User: The target is a hydrogenase maturation protease from Actinomycetota.

Target sequence: MNARDPMGRHTVAPITVIGIGNPYRHDDAAGQVVLAALQTRFAGDARVRLVELDGEPVRMIQSWEGSTRVFIVDAVRSGHEPGTIHRCQADHLTGVAADGVTLGGGHLLGLGEAIDLARALHHLPPALEVLGIEGACFEMGEGLTDAVASACRIVAARLMTEIDRVLAAR

Starting binder: DEELAFFAIEELEREFVDKLREKLKEHGASDDVVEKVVQVVRSFARNNLGDGDGQAFIRRFRKFEETVLFLLD

Here is the predicted structure of the unmutated complex.
């Protein structure tokens, strides 16, 4: 409750976008690619916080601290067609980790468990949305498959529009 | 020996659950919150039993504990 005192002012909380992934595993870079696209529009805008993470839960929760609106972009492997865009709002999702979708890949504590813990301990922001991009290739190597690259452009455009809308309503 | 590793992991889970319950209550968590956190621990343990690597399992529990302690602060 004291976050404002260290800042020294009463400003509107930033919108936070977290791009999760491993850029050396092909489509697992999707979150970072979306984030890079958002940099072209929001770099230097203190109202928007853009964070690249590898999915480590403490850093993720620290990065959204103080935000009222959070977007997390991550690659998923759920058996759908590559490039499928999944949208899940955390306040409407029960057991994000329990649906069997692996978000963030390879981490000691998954995204779903981190969200469940944050919710249980009252650290979840009021609005948190996960945008999952179905990947095709997660082998070692760089570069997105065509379907995932196209999905990243769509997700970036949608996030730009949504963030602009949120900022305009402030 | 996989059976012995499984039994040791069950004992480690119980110890983590007991410590987490105590820490949560010390920080004023309601019974409802305590049970929700315990459910997350048990789901986490269930999802990681098939790894077969006791050291990896211990590391995952330590990360879970670190995350919970961070959130309690």
């Amino acid at each position: 409750m004291n976050a404002r005192d260290p800042m020294g002012r009463h400003t509107v909380a930033p919108i936070t976008v977290i791009g999760i992934g491993n850029p050396y595993r092909h489509d697992d870079a999707a979150g970072q690619v979306v984030l890079a696209a958002l940099q072209t529009r929001f770099a230097g805008d203190a109202r928007v916080r853009l964070v690249e993470l590898d999915g480590e839960p403490v850093r993720m929760i620290q990065s959204w601290e103080g935000s009222t609106r959070v977007f997390i972009v991550d690659a998923v492997r759920s058996g759908h067609e590559p490039g499928t865009i999944h949208r899940c709002q955390a306040d409407h999702l029960t057991g994000v980790a329990a649906d069997g979708v692996t978000l963030g890949g390879g981490h000691l504590l998954g995204l779903g468990e981190a969200i469940d813990l944050a919710r249980a301990l009252h650290h979840l922001p009021p609005a948190l949305e996960v945008l999952g991009i179905e990947g095709a290739c997660f082998e070692m190597g760089e570069g997105l498959t065509d379907a995932v690259a196209s999905a990243c452009r769509i997700v970036a455009a949608r996030l730009m529009t949504e963030i602009d809308r949120v900022l305009a309503a402030r | 020996d996989e059976e012995l590793a499984f039994f040791a992991i069950e004992e480690l889970e119980r110890e983590f659950v007991d410590k987490l319950r105590e820490k949560l209550k010390e920080h004023g968590a309601s019974d409802d919150v305590v049970e929700k956190v315990v459910q997350v621990v048990r789901s986490f343990a269930r999802n990681n039993l098939g790894d077969g690597d006791g050291q990896a399992f211990i590391r995952r529990f330590r990360k879970f504990e670190e995350t919970v302690l961070f959130l309690l602060d």

All structures and all shifts in binding here are computed predictions, unconfirmed by measurement.

What happens with F44→V, R60→N and K63→D in the binder?

Expert: F44 rests on the target's L109, R60 lies against its L108, and K63 forms a salt bridge with its E56. The mutant is expected to be a weaker binder than the start, with no reliable pose. Placing aspartate near a glutamate may contribute.

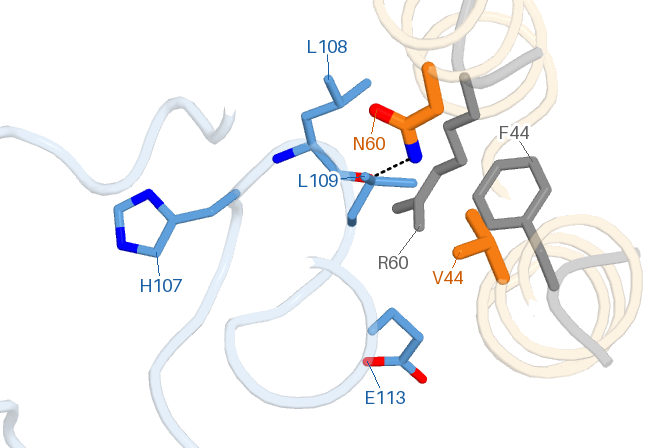
F44→V and R60→N near the target's L108, L109 and E113, with old side chains gray, new ones orange and target residues blue. In every panel, a dashed line is a polar contact in that particular model; the description keeps to bonds found in a majority of the models.

User: What about V40→R, R60→H and T67→V?

Expert: V40 touches the target's D116 and L117, R60 its L108, and T67 its V58 and L117. These changes are predicted to diminish binding, so the start remains the current lead. The placement is uncertain, though arginine may be too bulky at 40.

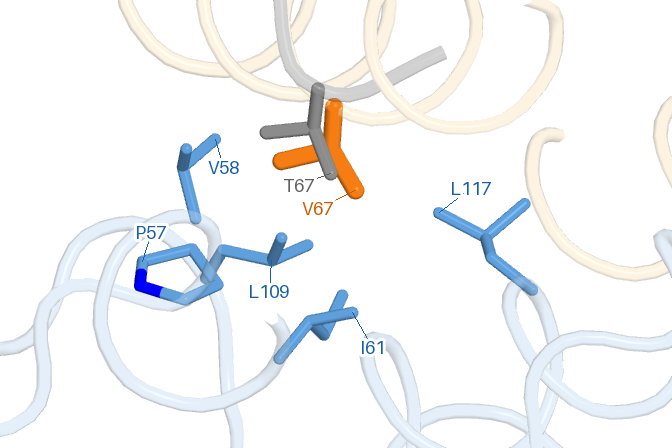
T67→V beside the target's V58 and L117.

User: And V37→L, F64→Y and L72→Y?

Expert: V37 meets the target's L121, which L72 only grazes, and F64 sits on its L109 and L117. A much weaker binder is expected. No dependable pose emerges; three larger side chains might crowd this leucine-rich surface.

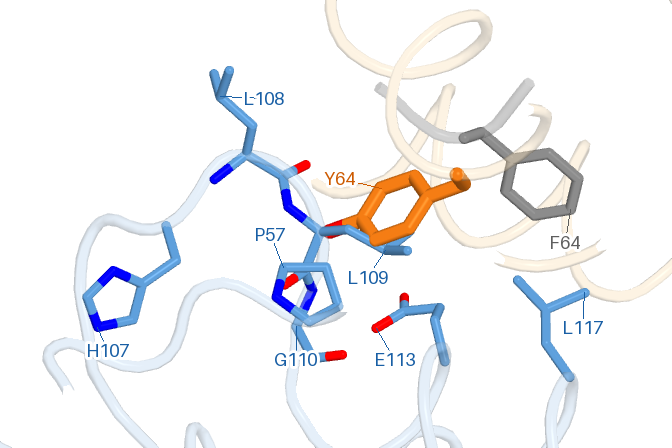
F64→Y overlaid on the earlier pose, near the target's L109, E113 and L117.

User: How do V37→F, K63→H and F70→Q fare?

Expert: V37 contacts the target's L121, K63 pairs with its E56, and F70 covers its V58 and Q62. The trio is predicted to diminish binding. The binder docks differently: F37 meets the target's L117, H63 loses the salt bridge, and Q70 has no stable contact. The ring at 37 may force the rearrangement.

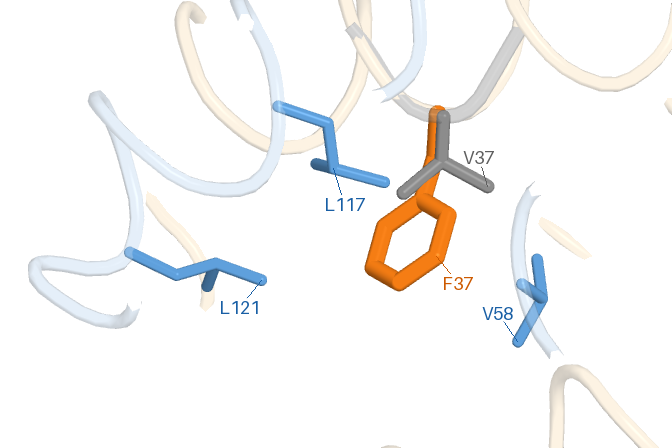
V37→F near the target's L117 and L121, with the old binder overlaid on the new pose.

User: Next come V33→T, F44→V and V68→A.

Expert: V33 brushes the target's A120, L121 and H122, F44 rests on its L109, and V68 on its L117. This mutant is expected to be a stronger binder and becomes the current lead. T33 skims the target's L121, V44 meets its E113, and A68 keeps L117. Smaller side chains may let the helices settle differently, since the binder's V37, V40 and F64 gain contacts, although F64 leaves the target's L117. F44→V was also in the first mutant, so its companions evidently matter.

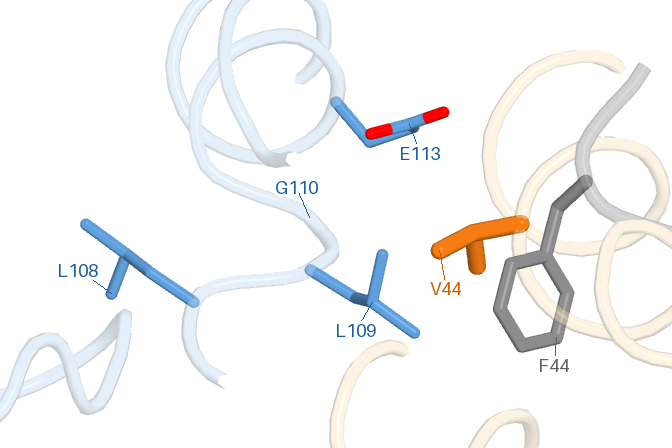
F44→V near the target's L109 and E113.

User: What do F64→Y, T67→N and A68→G do?

Expert: F64 now touches the target's P57, G110, E113 and A114, T67 its P57, V58 and L117, and A68 its L117. They are predicted to diminish binding sharply against the current lead. No pose is trustworthy. Added polarity may suit this patch poorly, and glycine can loosen a helix.

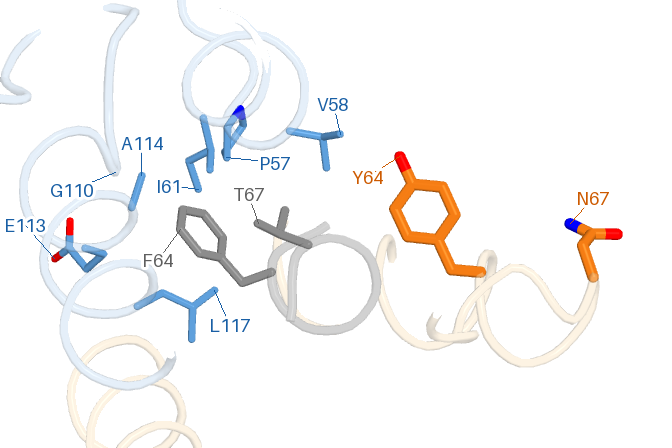
F64→Y and T67→N overlaid on the earlier pose, near the target's P57, V58 and L117.

User: And K36→D, I58→T and T67→A?

Expert: K36 grazes the target's A120, the binder's I58 has no stable contact, and T67 meets the target's P57, V58 and L117. The set is predicted to boost binding, making this the current lead. D36 and the binder's V37 settle on the target's A120, T58 stays off the interface, and A67 only skims its old partners. Alanine may offer a compact, helix-friendly fit, but its effect is not isolated.

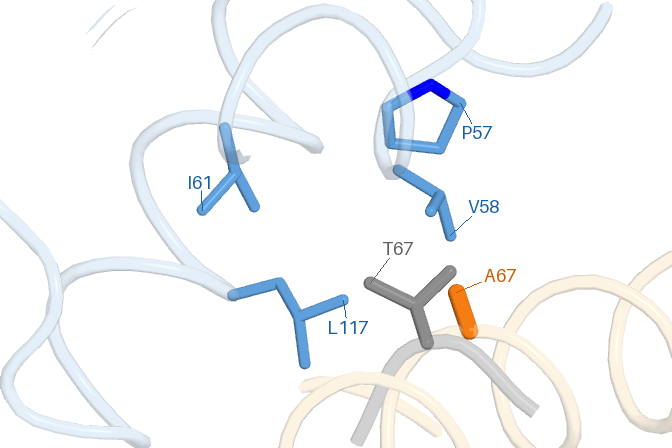
T67→A beside the target's P57, V58 and L117.

User: What about F64→H, F70→Y and L71→S?

Expert: In the current lead, F64 contacts the target's L109, E113 and L117, F70 its V58 and Q62, and L71 its I61, L121 and H123. The mutant is expected to be a far weaker binder. H64 hydrogen-bonds to the target's E113, Y70 to its E65, and S71, through the backbone, to its H123. These bonds probably cannot repay the hydrophobic packing lost at 64 and 71.

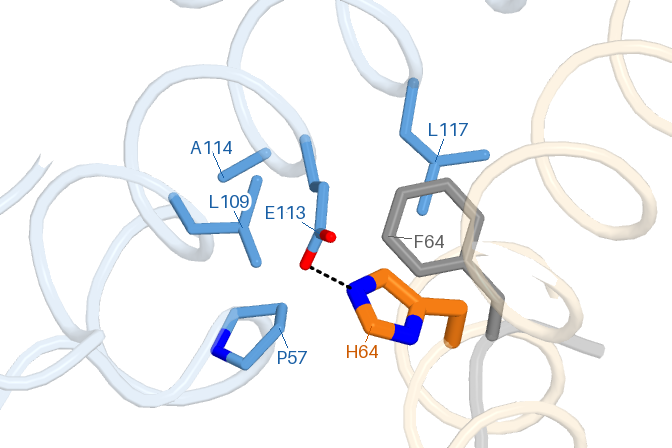
F64→H among the target's P57, L109, E113 and L117.

User: How about F57→L, K63→A and F70→T?

Expert: F57 has no lasting target contact, K63 now lies on the target's L109, and F70 on its V58 and Q62. A stronger binder is expected, and it takes over as the current lead. L57 stays off the interface, A63 meets the target's L108, and T70 keeps V58. The binder's R60 gains a salt bridge to the target's E113, plus packing and a hydrogen bond to L108's backbone, perhaps because trimming 63 makes room.

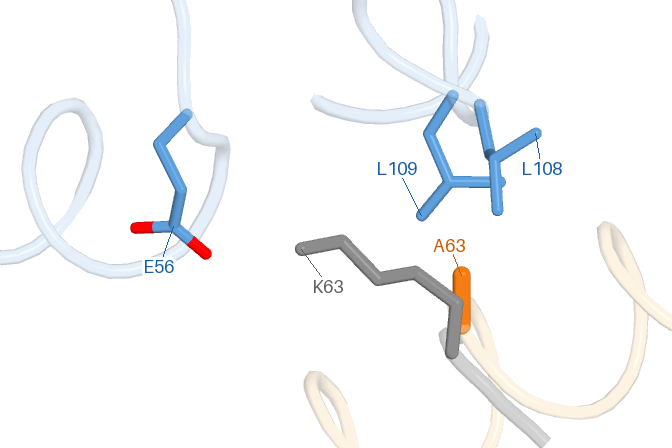
K63→A near the target's E56, L108 and L109.

User: And K25→R, N47→A and G54→V?

Expert: None of these residues touches the target consistently. Predicted binding is essentially unchanged, and the current lead stays. The replacements make no stable contacts either, which probably explains it.

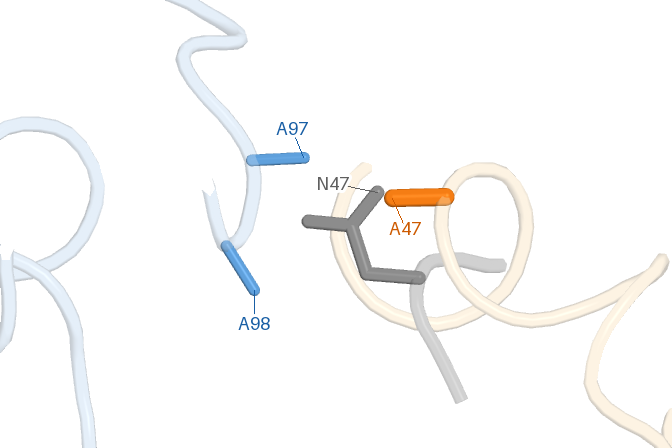
N47→A with the target's A97 and A98.

User: What follows from K19→R, V41→M and R60→W?

Expert: K19 and V41 lack stable target contacts, while R60 engages the target's L108 and E113. Together the changes are predicted to boost binding, and the mutant becomes the current lead. W60 spreads over the target's L108, L109 and E113, hydrogen-bonding to the last, and the binder's L71 reaches the target's L117. Tryptophan offers leucines a broad face and glutamate an NH, though R19 and M41 could help without touching the target.

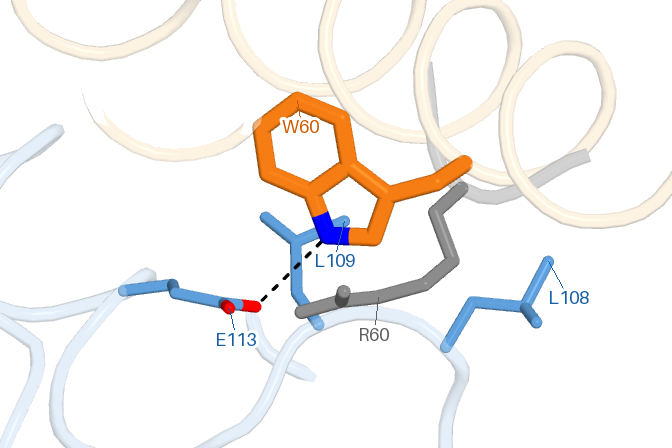
R60→W beside the target's L108, L109 and E113.

User: What about V44→I, A67→K and L72→M?

Expert: V44 touches the target's E113, A67 skims its V58 and L117, and L72 rests on its L121. This one is expected to be a weaker binder. I44 and M72 keep their partners, and K67 packs against the target's V58 and forms a salt bridge with its E56. However, the binder's W60 loses the target's E113 and A63 loses L108, suggesting that added bulk disturbs that end of the interface.

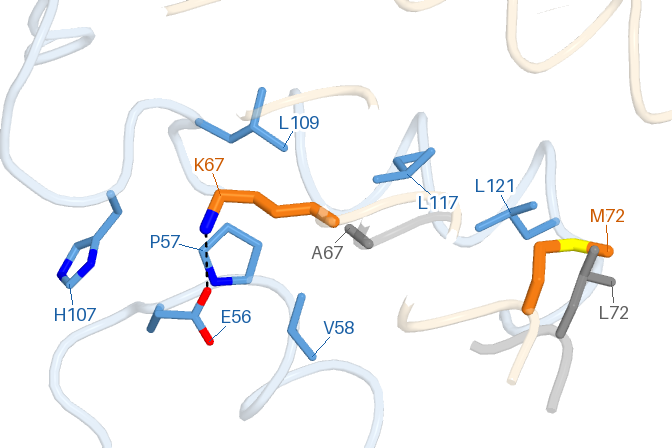
A67→K and L72→M near the target's E56, V58 and L121.

User: And F64→I, L71→V and L72→E?

Expert: F64 covers the target's L109 and L117, L71 its V58, I61, L117, L121 and H123, and L72 its L121. These are predicted to diminish binding greatly. The pose shifts, I64 retains only the target's L117, V71 only L121, and E72 nothing stable. Isoleucine and valine are still hydrophobic, so reach and shape probably matter too.

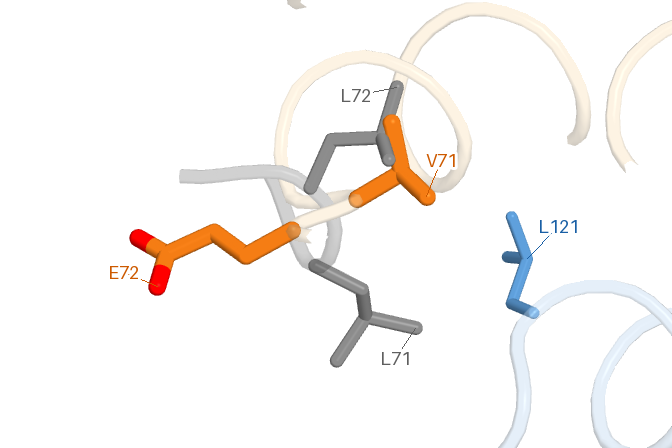
L71→V and L72→E near the target's L121, with the old binder overlaid on the new pose.

User: How do A63→R, A67→G and T70→V compare?

Expert: A63 touches the target's L108, A67 brushes its V58 and L117, and T70 its V58 and Q62. A far weaker binder is expected. R63 finds no stable partner, G67 and V70 make only glancing contact, and the binder's W60 and F64 both lose the target's L109. Arginine may crowd this region while glycine destabilizes the helix.

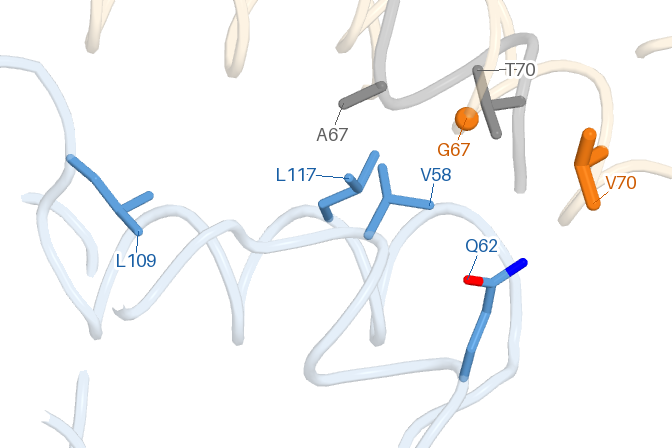
T70→V and A67→G near the target's V58, Q62 and L117.

User: What about D1→S, D51→T and W60→R?

Expert: D1 and D51 have no stable target contacts; W60 covers the target's L108, L109 and E113. Binding is predicted to stay about level, so the current lead stands. S1 and T51 remain uninvolved, while R60 regains its salt bridge to the target's E113 and its hold on L108, apparently compensating for the ring.

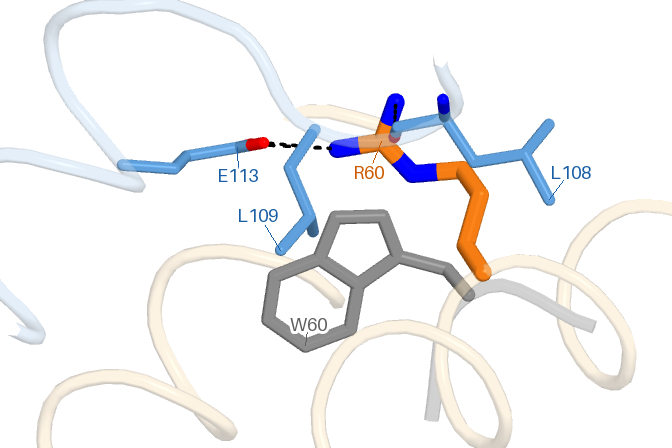
W60→R near the target's L108, L109 and E113.

User: And F7→R, N48→T and W60→R?

Expert: F7 and N48 make no lasting target contact, and W60 sits as before. Again, no real change in binding is expected, and the current lead is kept. R7 and T48 stay off the interface, and R60 makes the same contacts. Arginine twice matching tryptophan suggests that the earlier gain cannot be credited to W60 alone.

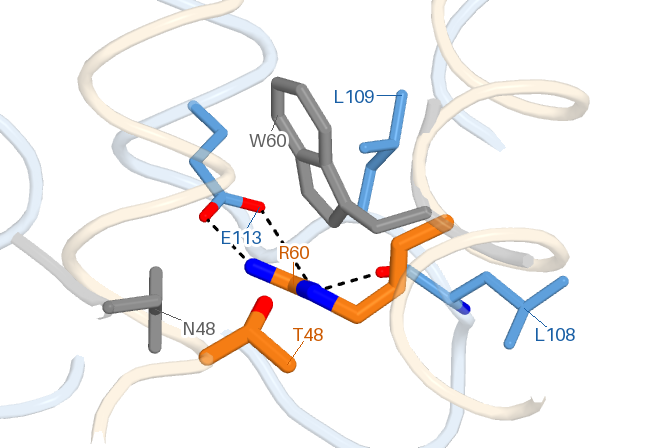
W60→R and N48→T with the target's L108, L109 and E113.

User: Which design comes out best overall?

Expert: The one reached with K19→R, V41→M and R60→W. It is expected to be a much stronger binder than the start, with a confidently modelled interface.

Final binder: DEELAFFAIEELEREFVDRLREKLKEHGASDDTVEDVVQVMRSVARNNLGDGDGQALTRWFRAFEEAALTLLD

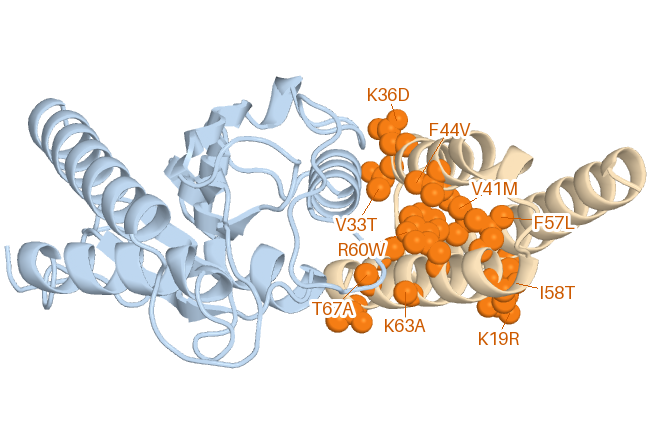
The final complex, with the target pale blue, the binder pale orange and side chains that differ from the start as orange spheres.

User: What does this target want from a binder?

Expert: The predictions favor hydrophobic anchors: F64 on the target's L109 and L117, and L71 among its V58, I61, L117, L121 and H123. At binder position 60 they favor tryptophan or arginine, each long enough to pack against the target's L108 and donate a hydrogen bond.

Compact binder residues surround these: D36 and V37 by the target's A120, V40 on its D116, V44 on its E113, alanines at 63, 67 and 68, and threonine at 70. The binder's L72 adds packing on the target's L121.

The predictions disfavor replacing F64 or L71, putting glycine at 67 or 68, enlarging 37, 40 or 67, and trading hydrophobic packing for polar bonds. Because changes always come in groups, these single-position preferences remain inferences.